# Designing a minibinder against a DUF427 protein

How does a small helical protein cover exposed rings while satisfying the polar groups around them? That is the problem posed by this site on the DUF427 domain-containing protein from Nonomuraea terrae. A loop presents tyrosine, cysteine, proline and tryptophan side chains along with backbone groups available for hydrogen bonding, and a nearby helix adds serine and arginine.

Target sequence: MKAVAGETVVAEAANEAVVMMEGNVYFPPDSVVAGVLRDSATPYTCPWKGRAQYHDVLVGETVLNDGAWSYPDVNKSAAARVGRDFSGYVAFDGRQVRIEV

Starting binder, 76 residues: SEEEVFRAFRAATLVELYVEELSEYVDEFYERYGIDDDDAMLDYLVSRFREEHPEMSDEEARAFRLALREVMFDGP

In silico complex, binder last:
Amino acid sequence: MKAVAGETVVAEAANEAVVMMEGNVYFPPDSVVAGVLRDSATPYTCPWKGRAQYHDVLVGETVLNDGAWSYPDVNKSAAARVGRDFSGYVAFDGRQVRIEV
Amino acid sequence: SEEEVFRAFRAATLVELYVEELSEYVDEFYERYGIDDDDAMLDYLVSRFREEHPEMSDEEARAFRLALREVMFDGP
Repeated sequence: MKAVAGETVVAEAANEAVVMMEGNVYFPPDSVVAGVLRDSATPYTCPWKGRAQYHDVLVGETVLNDGAWSYPDVNKSAAARVGRDFSGYVAFDGRQVRIEV
Repeated sequence: SEEEVFRAFRAATLVELYVEELSEYVDEFYERYGIDDDDAMLDYLVSRFREEHPEMSDEEARAFRLALREVMFDGP
């Protein structure tokens, strides 16, 4: 699976390495291209997944504001529900970044 | 309507304000039922919240349920 911003691949992982939930593809942190993410101050907390960290996606001179998010410390019950601790995994906003299988 | 907009805004504020309490109810739901059903979870959370917040009207509860769904399942 690849996450693509315009013509730039920003993440790539094997299908087995991603976590699929709620129509989003969560990429392992080591599958994200170095330097493409910048933390955003946009607040968000999900009662079941935990506190989200929004990221801007940096592609050359282009900034995709809140183009990605992660859960740095996934709630214990959420990790149990999914069967994997997806802490630090990165999902991309499908309106700004497309997924290629 | 203007009243519906204000009610939706207040509901979203309540979800944010009480997110830790709501997280505890999520844990209770999974421990008790072990069910992976979004609607069943939302119904449980609203019911449990209303037990601790009895002032919430039926109209407020409907708006609260919509705000919960959006935050938990339609967003990040």

Every structure and binding outcome here is a computed prediction, with no affinity measurement behind it.

In the starting model, the binder's first and third helices meet the target loop from Tyr44 to Lys49. Binder Asp27, Tyr30, Asp36 and Asp38 face the target helix bearing Ser77 and Arg81, while the binder's terminal Pro76 lies against target aromatic rings. Each design makes one substitution in the current lead, the best binder so far, which is initially the starting sequence.

## The edge facing the target helix

What happens on changing aspartate 27 to glycine in the binder's first helix?

Result: Predicted binding is weaker. Asp27 forms a hydrogen bond with target Ser77, whereas glycine makes no lasting contact. The missing bond is a plausible cause, and glycine's flexibility may also loosen the helix. Aspartate stays.

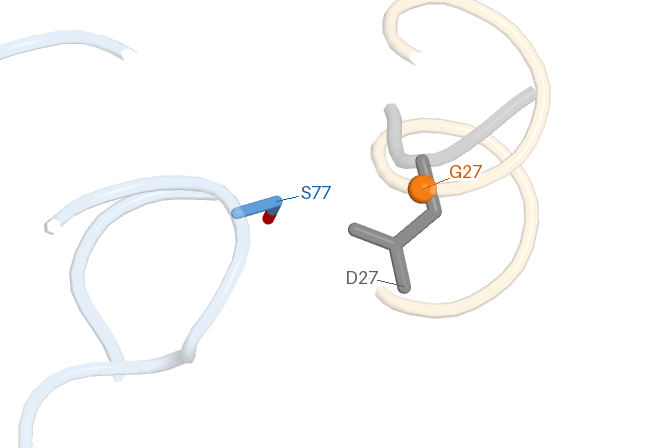
Aspartate 27 to glycine beside target Ser77, with the old side chain in gray, the new residue in orange and the target in blue. Throughout, dashed lines are the polar contacts of just the one model drawn; only those that persist from model to model count as bonds in the text.

One turn along that helix, what is the effect of tyrosine 30 to lysine?

Result: The substitution is predicted to be strongly deleterious. Tyr30 rests against target Ser77 and Arg81 and hydrogen-bonds to the arginine. With lysine, the binder cannot be placed reliably on the target. Losing the ring and bringing a positive charge near arginine could both contribute.

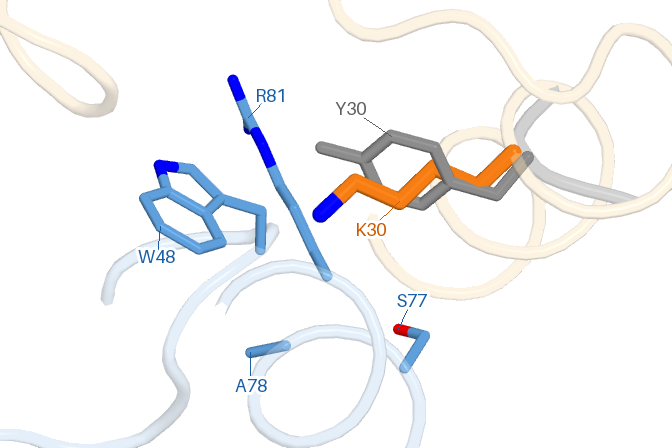
Tyrosine 30 to lysine, overlaid on the earlier design's pose, with target Trp48, Ser77, Ala78 and Arg81.

In the second helix, how does aspartate 38 to leucine fare?

Result: Predicted binding is much weaker. Asp38 makes a salt bridge with target Arg81, and the leucine design has no dependable binding geometry. This design alone cannot tell us whether the cost comes from losing the charge or from putting a hydrophobic group at a polar edge.

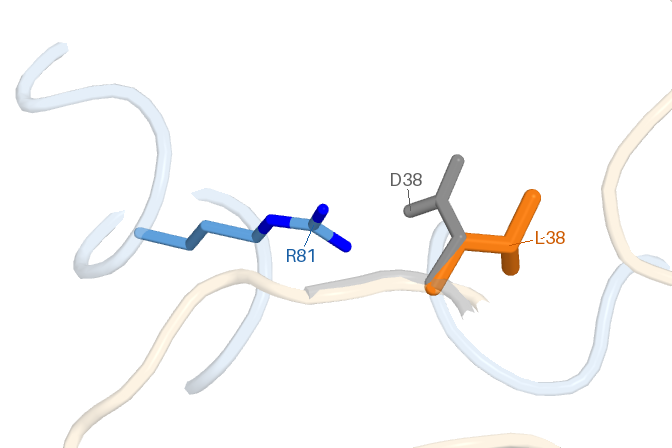
Aspartate 38 to leucine, superimposed on the earlier design's pose, near target Arg81.

## Around the target loop

Binder position 22, in the first helix, faces target Pro47. What follows from leucine 22 to phenylalanine?

Result: This design has much weaker predicted binding. Phenylalanine lies against target Pro47, as leucine does. Elsewhere, binder Val71 gains contact with that proline, while binder Met72 loses contact with target Cys46. The larger ring may shift how the loop sits between the helices.

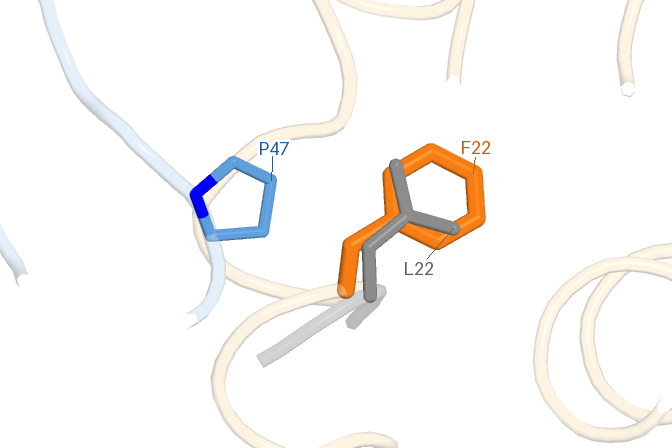
Leucine 22 to phenylalanine beside target Pro47.

What does methionine 72 to glycine do in the third helix?

Result: It is predicted to be highly deleterious. Met72 nestles against target Cys46, Pro47 and Trp48 and makes backbone hydrogen bonds to target Trp48 and Lys49. The glycine design yields no trustworthy complex. Glycine could in principle form the same backbone bonds, so the side chain probably helps hold this segment in place. The starting sequence remains the current lead.

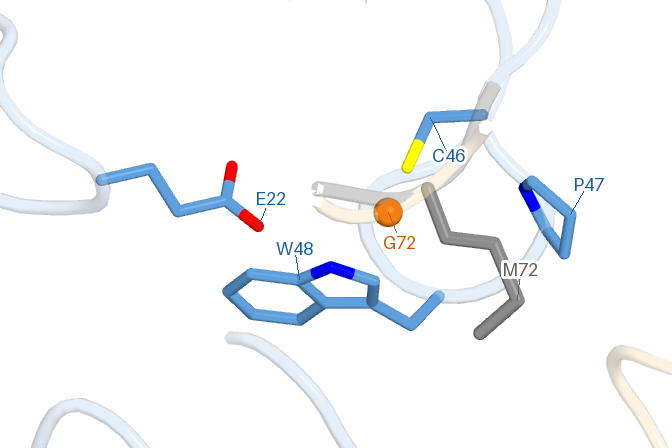
Methionine 72 to glycine with target Glu22, Cys46, Pro47 and Trp48.

Back in the first helix, what comes of glutamate 16 to phenylalanine?

Result: Predicted binding is stronger. Glu16 has no steady partner on the target, but Phe16 packs against target Tyr44. Bringing these rings together probably buries more nonpolar surface. This design becomes the current lead, and Phe16 is carried forward.

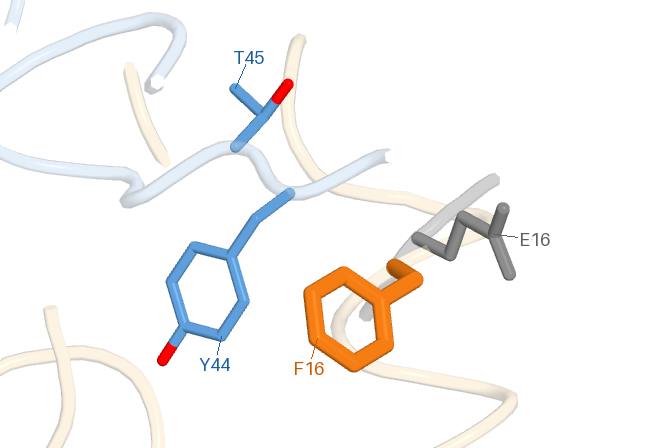
Glutamate 16 to phenylalanine with target Tyr44 and Thr45.

How does this lead respond to leucine 22 to glutamate?

Result: Binding is predicted to be much weaker. Leucine covers target Pro47, while glutamate leaves the binder's placement uncertain. A proline ring offers nothing to compensate a carboxylate for losing water. Taken with the phenylalanine design, this suggests that the position needs both nonpolar character and moderate size.

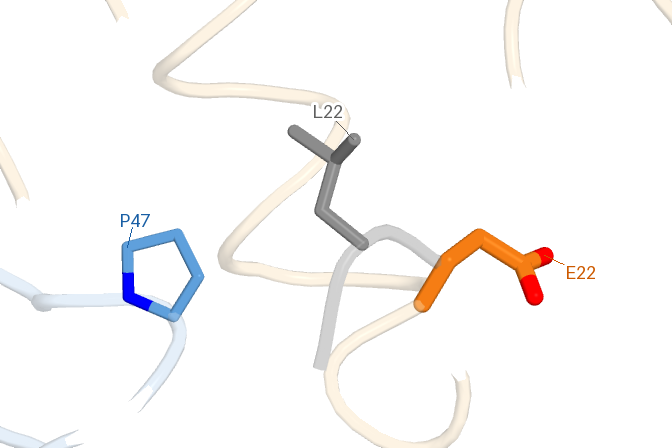
Leucine 22 to glutamate, laid over the earlier design's pose, beside target Pro47.

## Contacts from the second and third helices

What is the outcome of aspartate 38 to histidine?

Result: The substitution is predicted to be neutral. The salt bridge with target Arg81 gives way to a glancing contact, so that bridge appears dispensable in this lead. Histidine's polarity may explain why it is tolerated where leucine is not, although the leucine design also lacks Phe16. The current lead keeps aspartate.

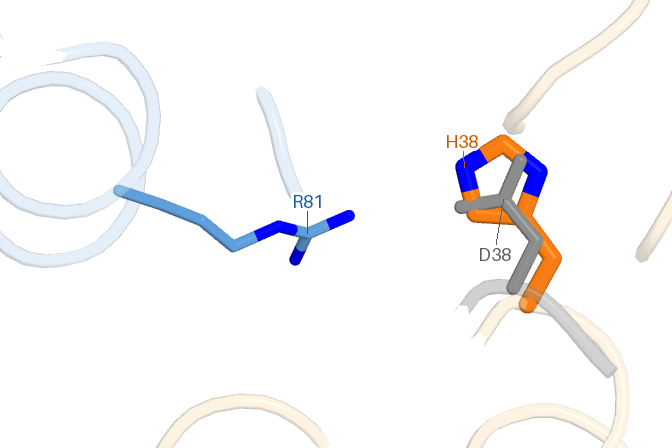
Aspartate 38 to histidine near target Arg81.

In the third helix, what happens with phenylalanine 73 to leucine?

Result: Predicted binding weakens. In the current lead, Phe73 lies against target Glu22 and Trp48, and leucine only grazes them. Though still hydrophobic, leucine seems to lack the reach and broad face needed to meet the tryptophan.

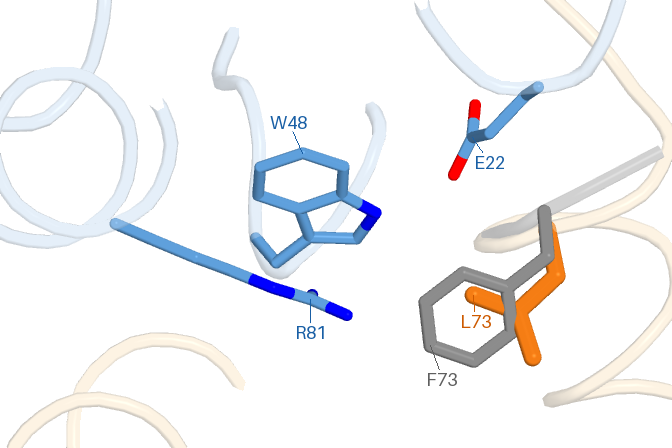
Phenylalanine 73 to leucine with target Glu22, Trp48 and Arg81.

Two residues earlier, how does valine 71 to leucine compare?

Result: It is predicted to be strongly deleterious. Leucine preserves valine's packing and backbone hydrogen bond with target Tyr44 and also reaches target Pro47. However, binder Phe16 loses its contact with Tyr44. The longer side chain may disturb that ring pairing, which shows why a new contact must be weighed against changes nearby.

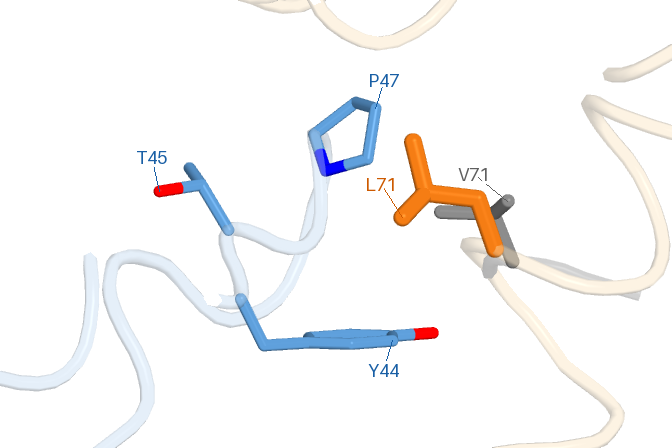
Valine 71 to leucine with target Tyr44, Thr45 and Pro47.

Next door, what is the effect of glutamate 70 to isoleucine?

Result: Predicted binding is about the same. Either residue merely brushes target Tyr44, so there is probably too little contact for the change in chemistry to matter. The substitution is not carried forward.

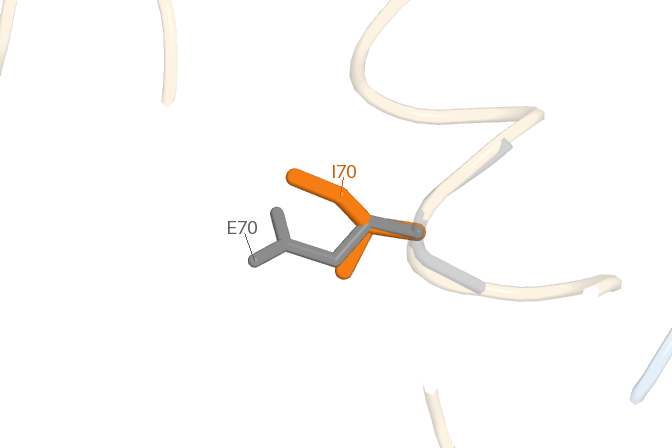
Glutamate 70 to isoleucine, with no target residue near enough to draw.

## Beside the target's Ala80 and Arg81

What does phenylalanine 29 to alanine do in the first helix?

Result: The substitution is predicted to be beneficial. Neither residue makes steady contact with the target, but the neighbouring binder Tyr30 gains packing against target Ala80. Removing the bulky ring may let the tyrosine or its helix settle differently, though the contacts do not establish this. The current lead now carries both Phe16 and Ala29.

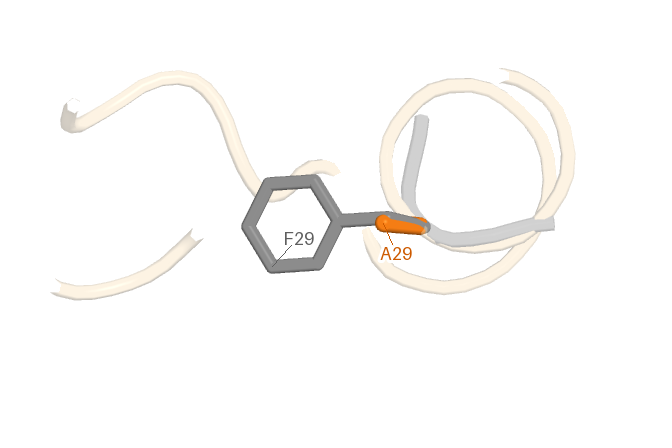
Phenylalanine 29 to alanine, with no target residue close enough to appear.

On this background, what follows from aspartate 38 to asparagine?

Result: Predicted binding is essentially unchanged. Asp38 has only marginal contact with target Arg81 in this lead, and so does asparagine. The variants at this position together suggest that polarity matters more than negative charge. Aspartate is retained.

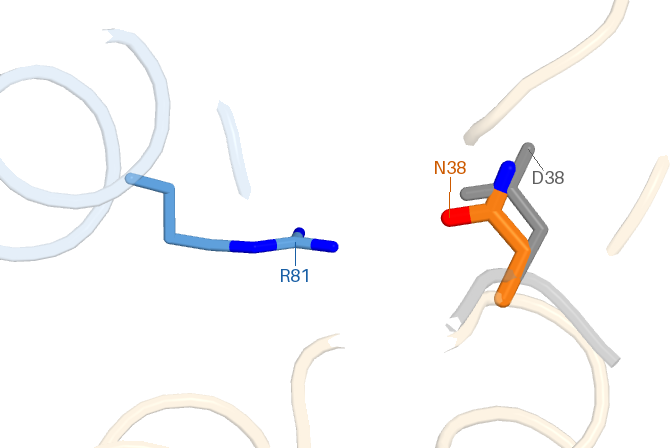
Aspartate 38 to asparagine near target Arg81.

## The target's aromatic rings and the binder's tail

In the third helix, how does valine 71 to methionine fare?

Result: Predicted binding is much weaker. Methionine keeps the backbone hydrogen bond and packing with target Tyr44, but binder Phe16 again loses its hold on that ring. Leucine and methionine share this effect, suggesting that compact valine leaves room for both binder residues to meet the tyrosine.

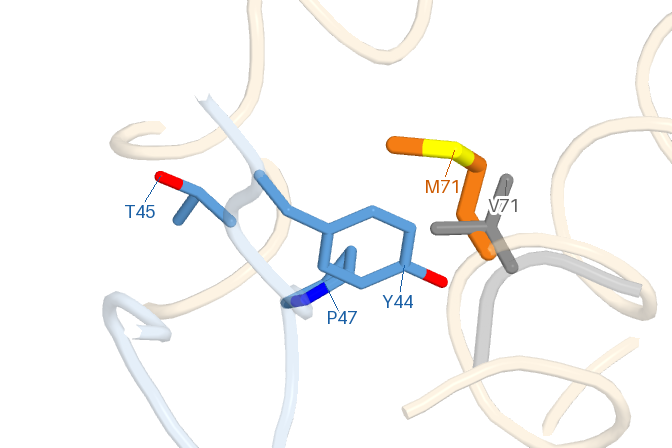
Valine 71 to methionine with target Tyr44, Thr45 and Pro47.

What about methionine 72 to leucine?

Result: This substitution is predicted to be highly deleterious. Methionine's fit against target Cys46, Pro47 and Trp48 gives way to a complex with no well-defined arrangement. Hydrophobicity alone appears insufficient, as branched leucine may not follow the loop's contour the way a flexible, unbranched chain can.

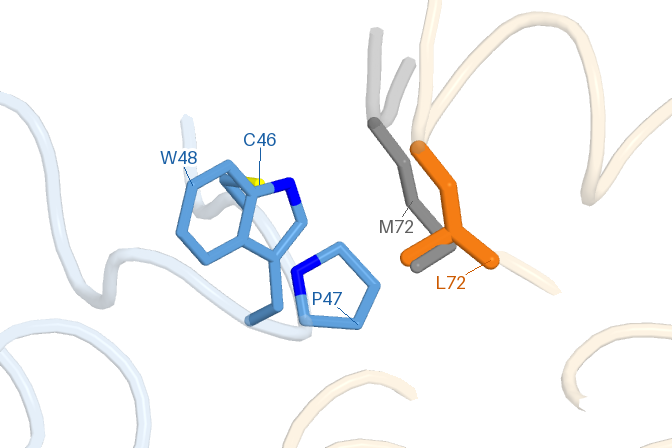
Methionine 72 to leucine with target Cys46, Pro47 and Trp48.

In the first helix, what comes of phenylalanine 16 to glycine?

Result: The design has weaker predicted binding. Packing against target Tyr44 disappears, and glycine supplies no lasting contact in its place. Both glutamate and glycine fall short of phenylalanine here, which supports a contribution from the ring itself beyond the removal of a charge.

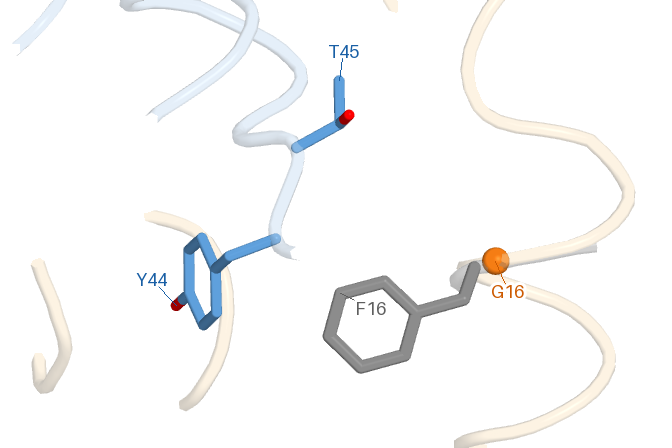
Phenylalanine 16 to glycine with target Tyr44 and Thr45.

How does the current lead respond to phenylalanine 73 to arginine?

Result: Binding is predicted to be far weaker. Phe73 sits against target Trp48, whereas the arginine design cannot be positioned with confidence. Arginine can stack on tryptophan in other settings, but this result and the leucine one point to a preference for an uncharged aromatic ring.

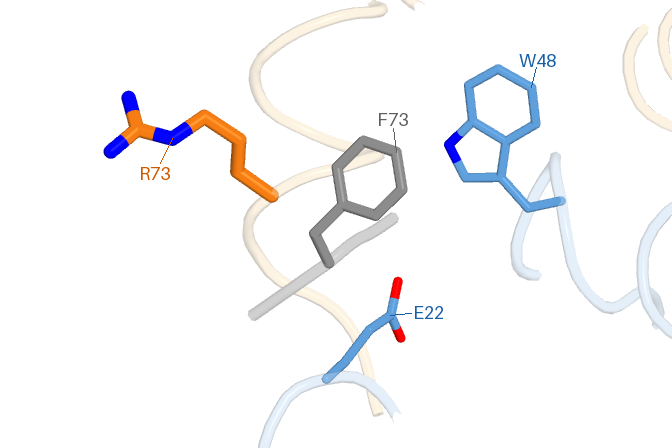
Phenylalanine 73 to arginine with target Glu22 and Trp48.

At the binder's C terminus, what is the effect of proline 76 to valine?

Result: It is predicted to be strongly deleterious. Valine retains proline's packing against target Tyr44, Tyr54 and Trp69 and its backbone hydrogen bonds to target Lys49 and Tyr71. It even adds packing against Tyr71, so the contacts do not explain the loss. One possibility is that proline's rigid ring holds the tail in a shape suited to binding.

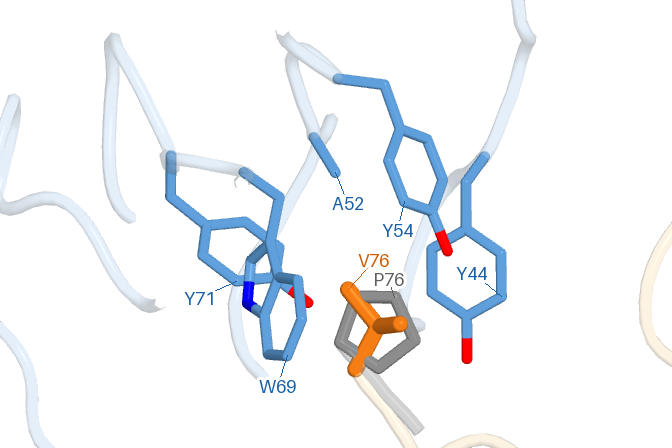
Proline 76 to valine with target Tyr44, Ala52, Tyr54, Trp69 and Tyr71.

In the third helix, what happens with methionine 72 to lysine?

Result: Predicted binding is much weaker. No reliable bound arrangement emerges once lysine replaces the methionine that covers target Cys46, Pro47 and Trp48. Lysine is also long and unbranched, but its charge is probably costly against this nonpolar patch. Methionine stays.

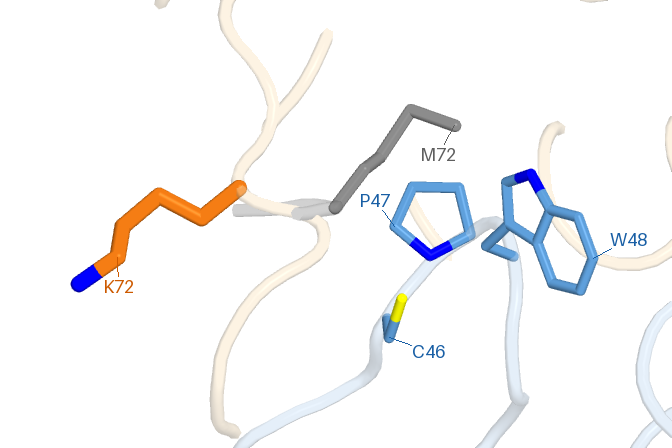
Methionine 72 to lysine with target Cys46, Pro47 and Trp48.

## The whole interface

The best design overall combines glutamate 16 to phenylalanine with phenylalanine 29 to alanine. Its predicted binding is much stronger than that of the starting binder, and its interface is modelled with confidence.

Final binder: SEEEVFRAFRAATLVFLYVEELSEYVDEAYERYGIDDDDAMLDYLVSRFREEHPEMSDEEARAFRLALREVMFDGP

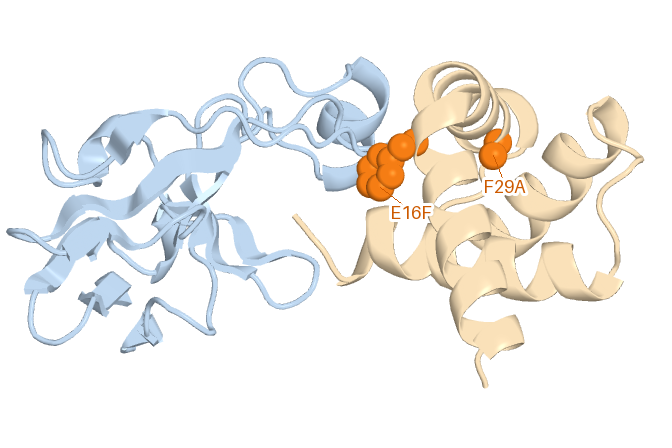
The final complex, with the target in pale blue, the binder in pale orange and the substituted side chains, Phe16 and Ala29, as orange spheres.

The predictions favor a closely fitted nonpolar surface around the target loop. Binder Val19, Leu22 and Val26 surround target Pro47, and binder Ser23 hydrogen-bonds to its backbone. Of these, only position 22 is varied, and it prefers a medium aliphatic side chain. Binder position 72 favors flexible, uncharged methionine, and position 73 an aromatic ring against target Trp48. Target Tyr44 is best served by a ring at binder position 16, compact valine at 71 and proline at 76.

Along the target helix, the predictions favor binder Asp27 for its hydrogen bond to target Ser77, and binder Tyr30 against target Ala80 and Arg81, with a small residue beside it at position 29. Binder Asp36 keeps a salt bridge to that arginine, though its contribution is untested, while position 38 accepts several polar side chains.

The changes to avoid, by these predictions, are charge at binder positions 22, 72 and 73, lysine at 30, leucine at 38, extra bulk at 22 or 71, and glycine in place of a contacting side chain. Even swapping one hydrophobic residue for another can sharply weaken predicted binding, so shape appears to matter here as much as chemical class.